# Designing a minibinder for a dUTP diphosphatase

The target is dUTP diphosphatase from the Parcubacteria group.

Target sequence: MKFLVKKLFDDVELPTYAHSGDAAMDVYARENKILAPNERYVFKLGFATEFEDGYVCHVWDRSGLAAKKGLHTLAGVVDATYRGEYGVVMLNTSQESVAIKKGDRIAQLVIQKVAHVDIEEVEALGSSERKGGFGSTGT

Starting binder sequence: RSAEEMFEEFLEVLLNKDEKYTNEYRKQKLTDIFVELEDKFTEDQIKELIKIMTEVLKLVDERDKLSPEQIKEMFRKLYDKFMAVLDEKQ

Here is the predicted structure of the unmutated complex.
Amino acid sequence: MKFLVKKLFDDVELPTYAHSGDAAMDVYARENKILAPNERYVFKLGFATEFEDGYVCHVWDRSGLAAKKGLHTLAGVVDATYRGEYGVVMLNTSQESVAIKKGDRIAQLVIQKVAHVDIEEVEALGSSERKGGFGSTGT
Amino acid sequence: RSAEEMFEEFLEVLLNKDEKYTNEYRKQKLTDIFVELEDKFTEDQIKELIKIMTEVLKLVDERDKLSPEQIKEMFRKLYDKFMAVLDEKQ
């Protein structure tokens, strides 16, 4: 599968896999920002993408930023048809200000195969081999 | 870049009357100046300096309610805290 990336500005750093076999691509800050405690901020990434239908792009926090700095990403479902600029919605959950520097890895992108389902409402669910399972009521 | 030069740059940003100097533009300029110097500090110093920088950025939001003399005085107090963190004798 191809992950097509369009730079919206000349100085954009593209998403990159750091190591062979990594599940996620790193994305990079384009600006310096000090996030105050509880501040929510959108880091614009300066690119847009195209990828195959039946997949989703997730914007995930980085474990180091989450564990050591208390930074957590919000939202992060990017549909295959989205052609707008990517952004990282970042929340500082800590009681300390955190500096992000231009060029820092601030989040990661995961491309996943995703099912699109037909939703059907039912009155009851089928029985299950698990004890106490829902769906045995037969109403 | 010396501490005095950084102080003068911060004041120039805080007091600049050019139309392009919105509060967001000022905050970005101040943050950029700090980040440029950050490589010269220890991790422990950076931790304390970031707290002071948060107060400097809050001063930007309040500047319209303050005289230039009040801005200079409040900034001088923040600058003194900043320089105290850089003193290895702390």

All structures and binding changes described here are computed predictions, not laboratory measurements.

## The binder's second helix

Should the D32H variant bind the target worse than the starting design?

Yes, it is predicted to bind far worse. D32, on the binder's second helix, hydrogen-bonds to the target's loop residue N32. With histidine there, the binder cannot be placed reliably, perhaps because a bulky ring cannot reproduce the short aspartate's bond. The starting design remains the current lead.

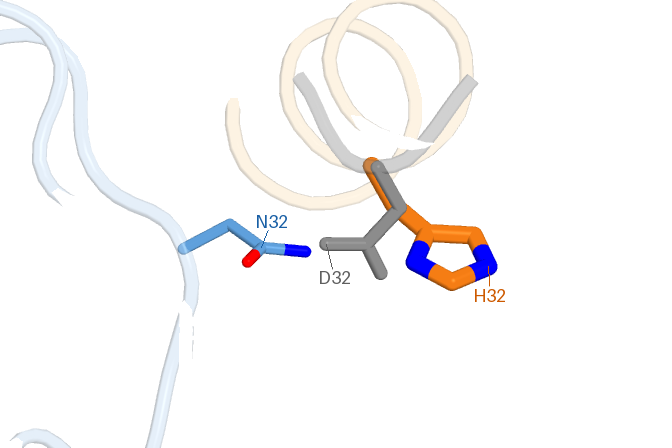
D32H beside the target's N32, with the old side chain in gray, the new one in orange and target residues in blue. Only one of the repeated predictions is pictured each time, with dashes for its possible hydrogen bonds; the text follows the consensus of the predictions, so the two can differ.

Is the E38K variant predicted to bind more strongly?

No, it appears to bind more weakly and is dropped. The binder's E38 forms a salt bridge with the target's K101, whereas the lysine variant has no dependable binding position. Setting one positive charge beside another probably causes repulsion.

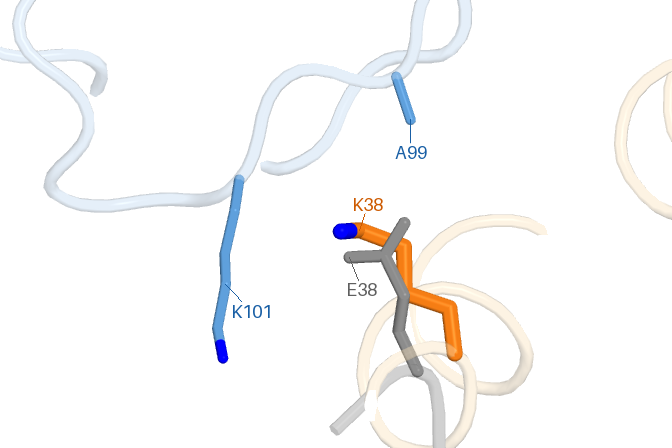
E38K with the target's A99 and K101.

What's the predicted binding verdict on V35S?

Unfavorable: weaker binding, so valine stays. The binder's V35 rests against the target's N32 and K101, but serine reaches only N32. The binder's T31 also loses the target's I34, and the salt bridge to K101 passes from the binder's E38 to D39. A small polar side chain probably covers this patch too poorly.

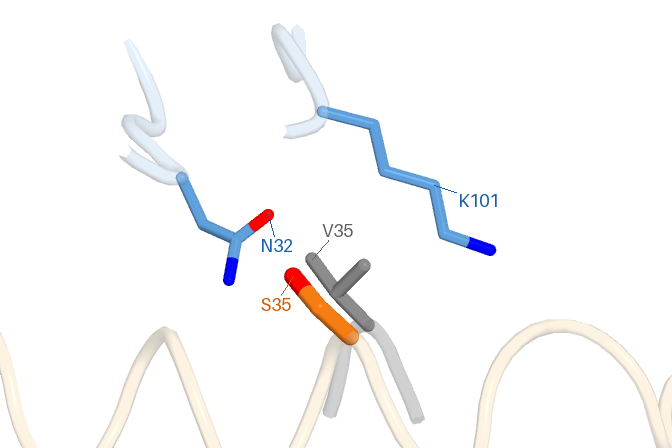
V35S with the target's N32 and K101.

Should F34L bind worse than the current lead?

Yes, far worse in the prediction, and it is discarded. The binder's F34 only grazes the target's I34, yet leucine leaves the arrangement of the complex uncertain. So faint a contact does not explain the loss, though the ring might help support the binder's own helices.

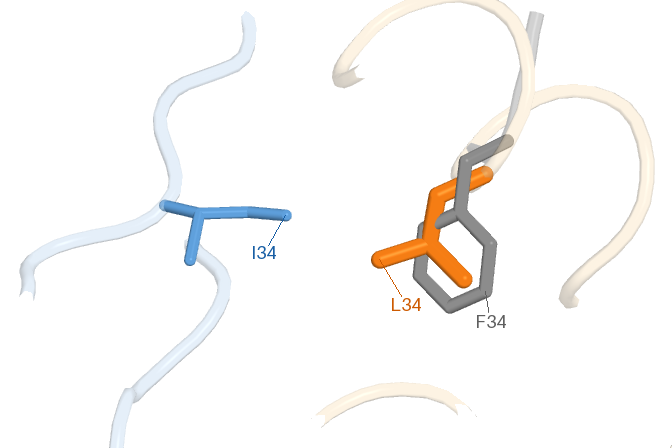
F34L beside the target's I34.

Is E38R predicted to strengthen binding?

No, binding appears much weaker, and glutamate stays. Arginine replaces the binder's salt-bridge partner for the target's K101, and no reliable complex emerges. As with lysine, a positive charge seems poorly suited to this spot.

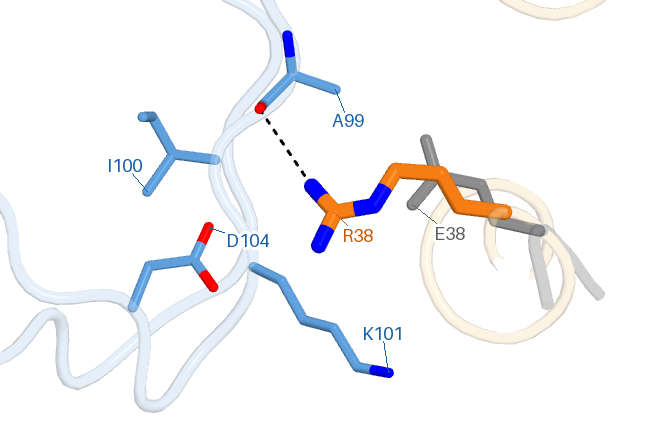
E38R with the target's A99, I100, K101 and D104.

What's the computed verdict on V35M?

Favorable: stronger predicted binding. Where the binder's valine touches the target's N32 and K101, methionine keeps N32 and trades K101 for A99, on a target strand. Its longer, flexible, nonpolar side chain plausibly settles better against that small hydrophobic residue. V35M becomes the current lead.

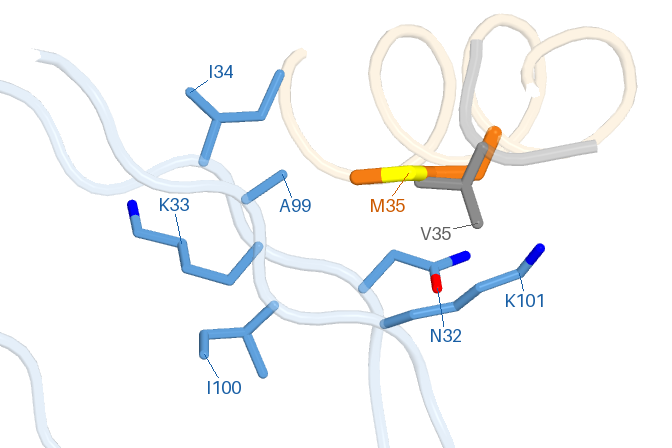
V35M with the target's N32, K33, I34, A99, I100 and K101.

Is D39E expected to bind worse than the current lead?

No, about the same, and it is not adopted. The binder's D39 has no persistent target contact in this design, and the longer glutamate merely brushes the target's K101. Extending the same charge seems to add little.

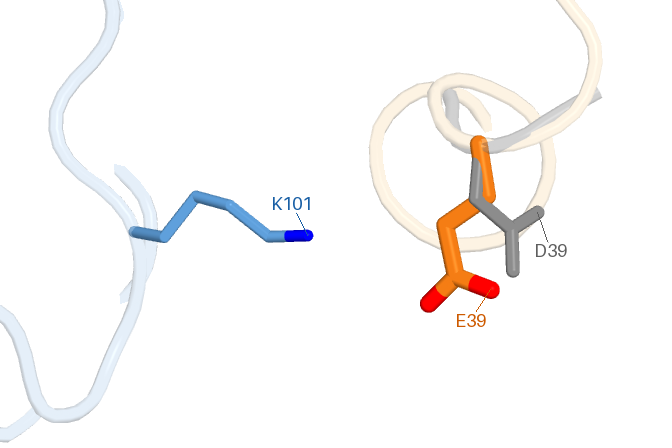
D39E beside the target's K101.

## Helices 2 and 3 around the target's I34

Is the T54V variant predicted to bind more strongly?

No, it appears weaker, so threonine stays. T54, on the binder's third helix, lies against the target's A36 and hydrogen-bonds to its S97. Valine is similar in shape but lacks the hydroxyl, and it only skims the target's I34 and S97. The missing hydrogen bond is the likely cost.

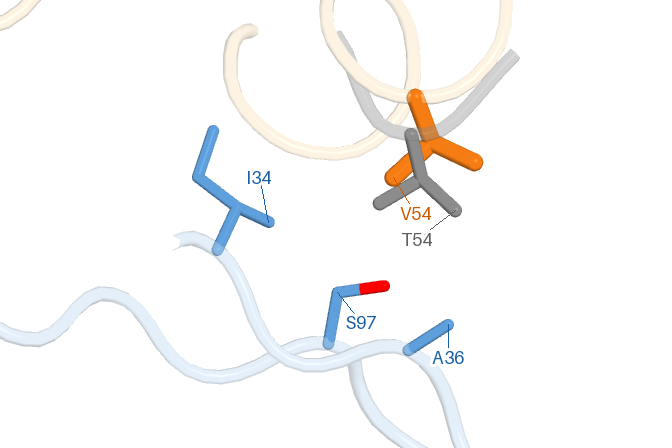
T54V with the target's I34, A36 and S97.

How does the predicted verdict fall on T31Y?

Unfavorable: much weaker binding, and the lead is unchanged. The binder's T31 nestles against the target's N32, K33 and I34. With tyrosine, the binder finds no convincing position, suggesting that this close fit has no room for an aromatic ring.

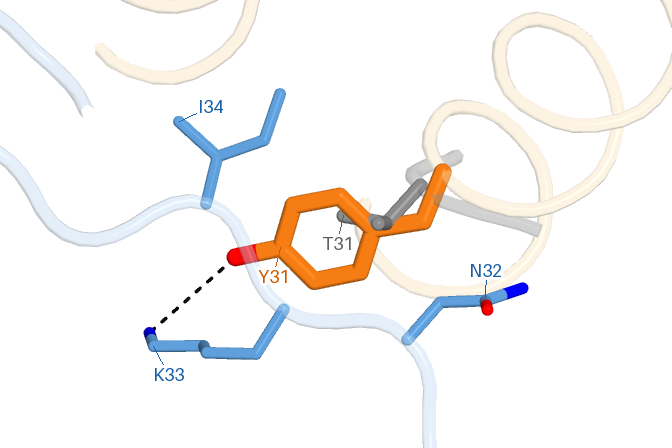
T31Y with the target's N32, K33 and I34.

Should E38R and M53F together bind worse than the current lead?

Yes, they are predicted to bind far worse, and neither is kept. In the lead, the binder's E38 pairs with the target's K101, and its M53 touches the target's I34. The double variant cannot be positioned with confidence. E38R has already fared badly alone, so this round cannot show what M53F contributes.

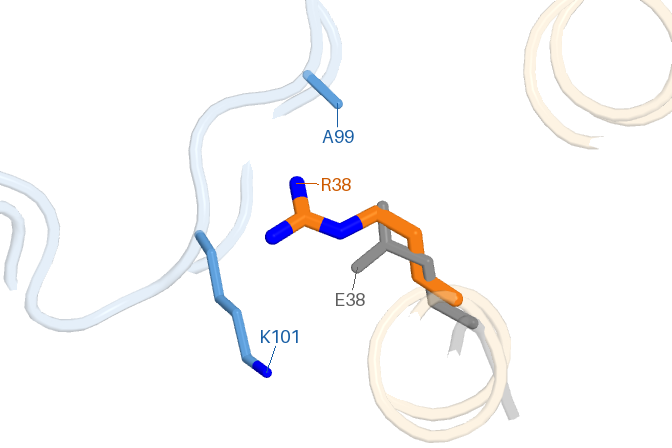
E38R with the target's A99 and K101.

Is M53F alone predicted to bind more strongly?

No, it appears to bind far more weakly, so methionine stays. Phenylalanine still meets the target's I34, but the binder's T31 loses the target's K33, and its I50 loses the target's S97. The rigid ring may push neighboring parts of the interface apart where methionine can bend to fit.

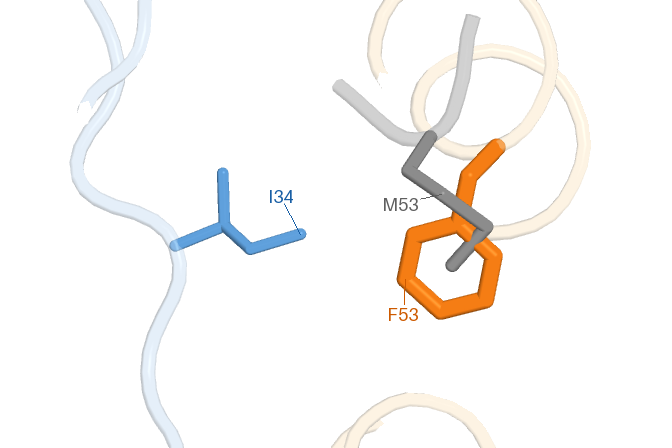
M53F beside the target's I34.

## Helix 2 beside the target's A99 and K101

What's the modelled binding verdict on M35Y?

Unfavorable: far weaker predicted binding, and M35 is retained. The binder's methionine touches the target's N32 and A99. Tyrosine keeps N32, reaches I100 and K101, and hydrogen-bonds to the backbone of I100. However, it gives up A99, and the binder's T31 loses the target's K33. The ring may shift the helix unfavorably, a reminder that new contacts need not mean a better fit.

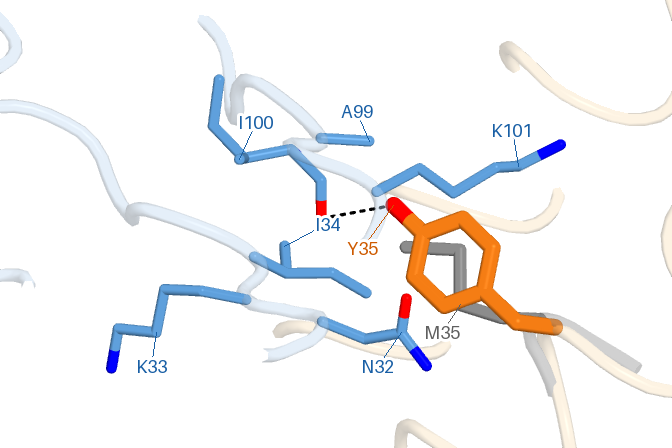
M35Y with the target's N32, K33, I34, A99, I100 and K101.

Should E38Y bind worse than the current lead?

No, it is predicted to bind better. The binder gives up this position's salt bridge with the target's K101, and tyrosine lies against the target's A99 instead. The bridge is therefore dispensable here. An uncharged ring can plausibly cover nonpolar surface without the repulsion that lysine or arginine would bring. E38Y joins V35M in the current lead.

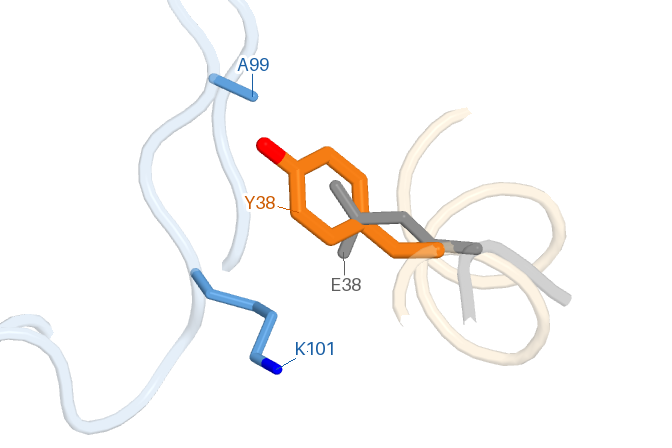
E38Y with the target's A99 and K101.

## Helix 3 near the target's S97, and the neighboring helices

Are I50A and K81E together predicted to bind more strongly?

Yes, they appear to, and both enter the current lead. The binder's I50 touches the target's S97 and A99, while alanine keeps only S97. The binder's K47 gains contact with the target's E96, and its Y38 leaves the target's A99. Position 81, on the binder's fourth helix, has no lasting target contact before or after. A smaller residue at 50 might let helix 3 settle closer, but neither substitution is tested alone, so the credit cannot be assigned.

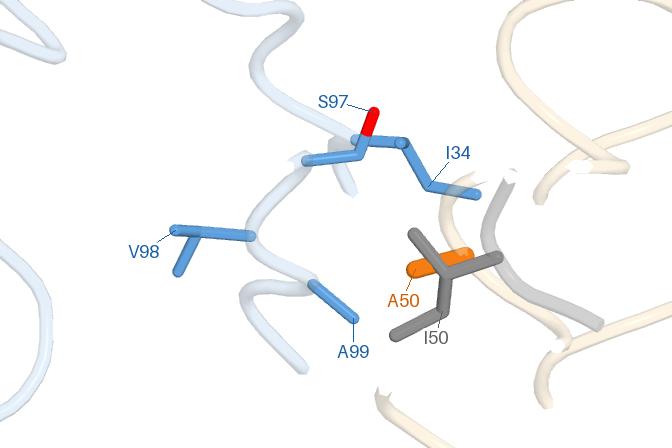
I50A with the target's I34, S97, V98 and A99.

What's the predicted verdict on D39E with L49G?

Indifferent: no real change, so neither is carried forward. In this lead, the binder's D39 forms a salt bridge with the target's K101. Glutamate preserves it and also rests against that lysine. The binder's position 49 stays clear of the target as leucine or glycine, while its L57 gains contact with the target's I34. Either acid seems adequate at 39, although opposing effects could be hidden, since glycine tends to destabilize helices.

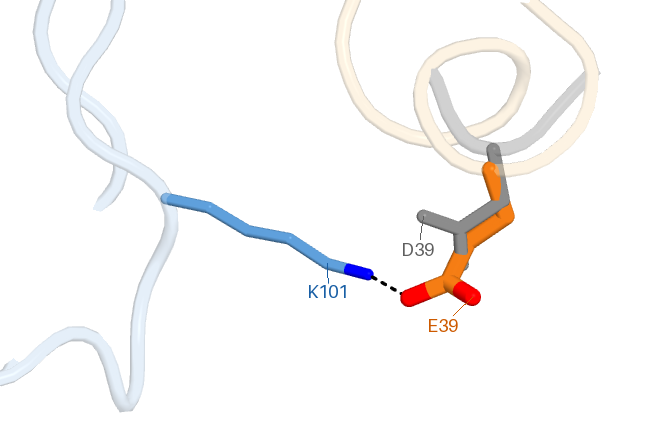
D39E beside the target's K101.

Is the combination of D32Y and A50I expected to bind worse than the current lead?

Yes, far worse, and both are left out. In the lead, the binder's D32 hydrogen-bonds to the target's N32, and its A50 touches the target's S97. The variant yields no trustworthy complex. The result with D32H makes another ring at 32 suspect, but restoring isoleucine at 50 may contribute too.

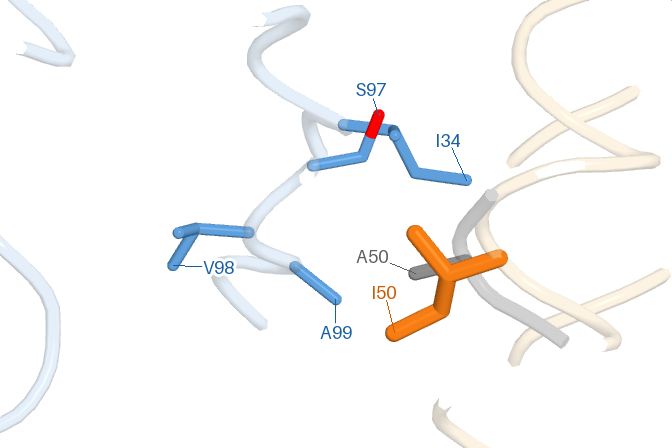
A50I with the target's I34, S97, V98 and A99.

Is T54V predicted to bind more strongly when made in the current lead?

No, it again appears weaker, and threonine stays. This time the binder's valine keeps threonine's contact with the target's A36, but the hydrogen bond to the target's S97 is still lost. The same outcome in two backgrounds points to the hydroxyl as the useful feature.

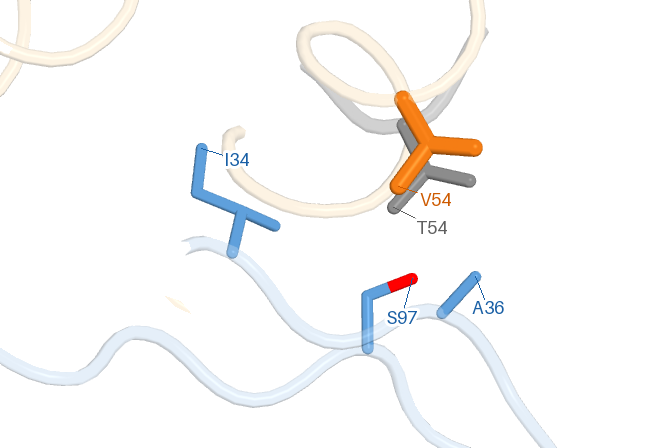
T54V with the target's I34, A36 and S97.

## The interface as a whole

The best design carries V35M, E38Y, I50A and K81E. It is predicted to bind far better than the starting design, with a confidently modelled interface.

Final binder sequence: RSAEEMFEEFLEVLLNKDEKYTNEYRKQKLTDIFMELYDKFTEDQIKELAKIMTEVLKLVDERDKLSPEQIKEMFRKLYDEFMAVLDEKQ

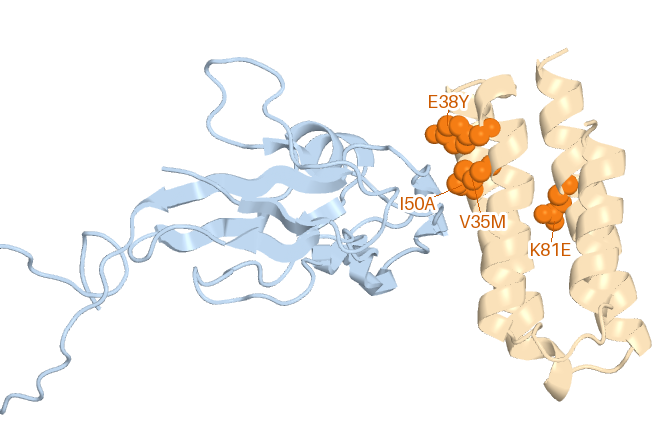
The whole final complex, with the target in pale blue, the binder in pale orange and side chains that differ from the start as orange spheres.

The predictions favor a binder whose second and third helices cover the target's N32 to A36 and E96 to K101. Around the target's N32, they favor compact polar residues: the binder's D32 for a hydrogen bond and T31 for a close fit. The binder's Q28, never varied, bonds to the backbone of that asparagine.

Nonpolar side chains need the right shape. The predictions prefer the binder's F34 and M53 against the target's I34, and a flexible M35 between the target's N32 and A99. Beside the target's K101, they favor an uncharged ring at binder position 38, where tyrosine touches that lysine in the final model, and accept either acid at 39. At the target's S97, they favor the hydroxyl of the binder's T54. The binder's small A50 also sits there, with its K47 against the target's E96, though alanine's advantage is seen only together with K81E.

On the binder, the predictions argue against a positive charge at 38, rings at 31, 32, 35 or 53, smaller replacements such as leucine at 34 or serine at 35, and removal of the hydroxyl at 54.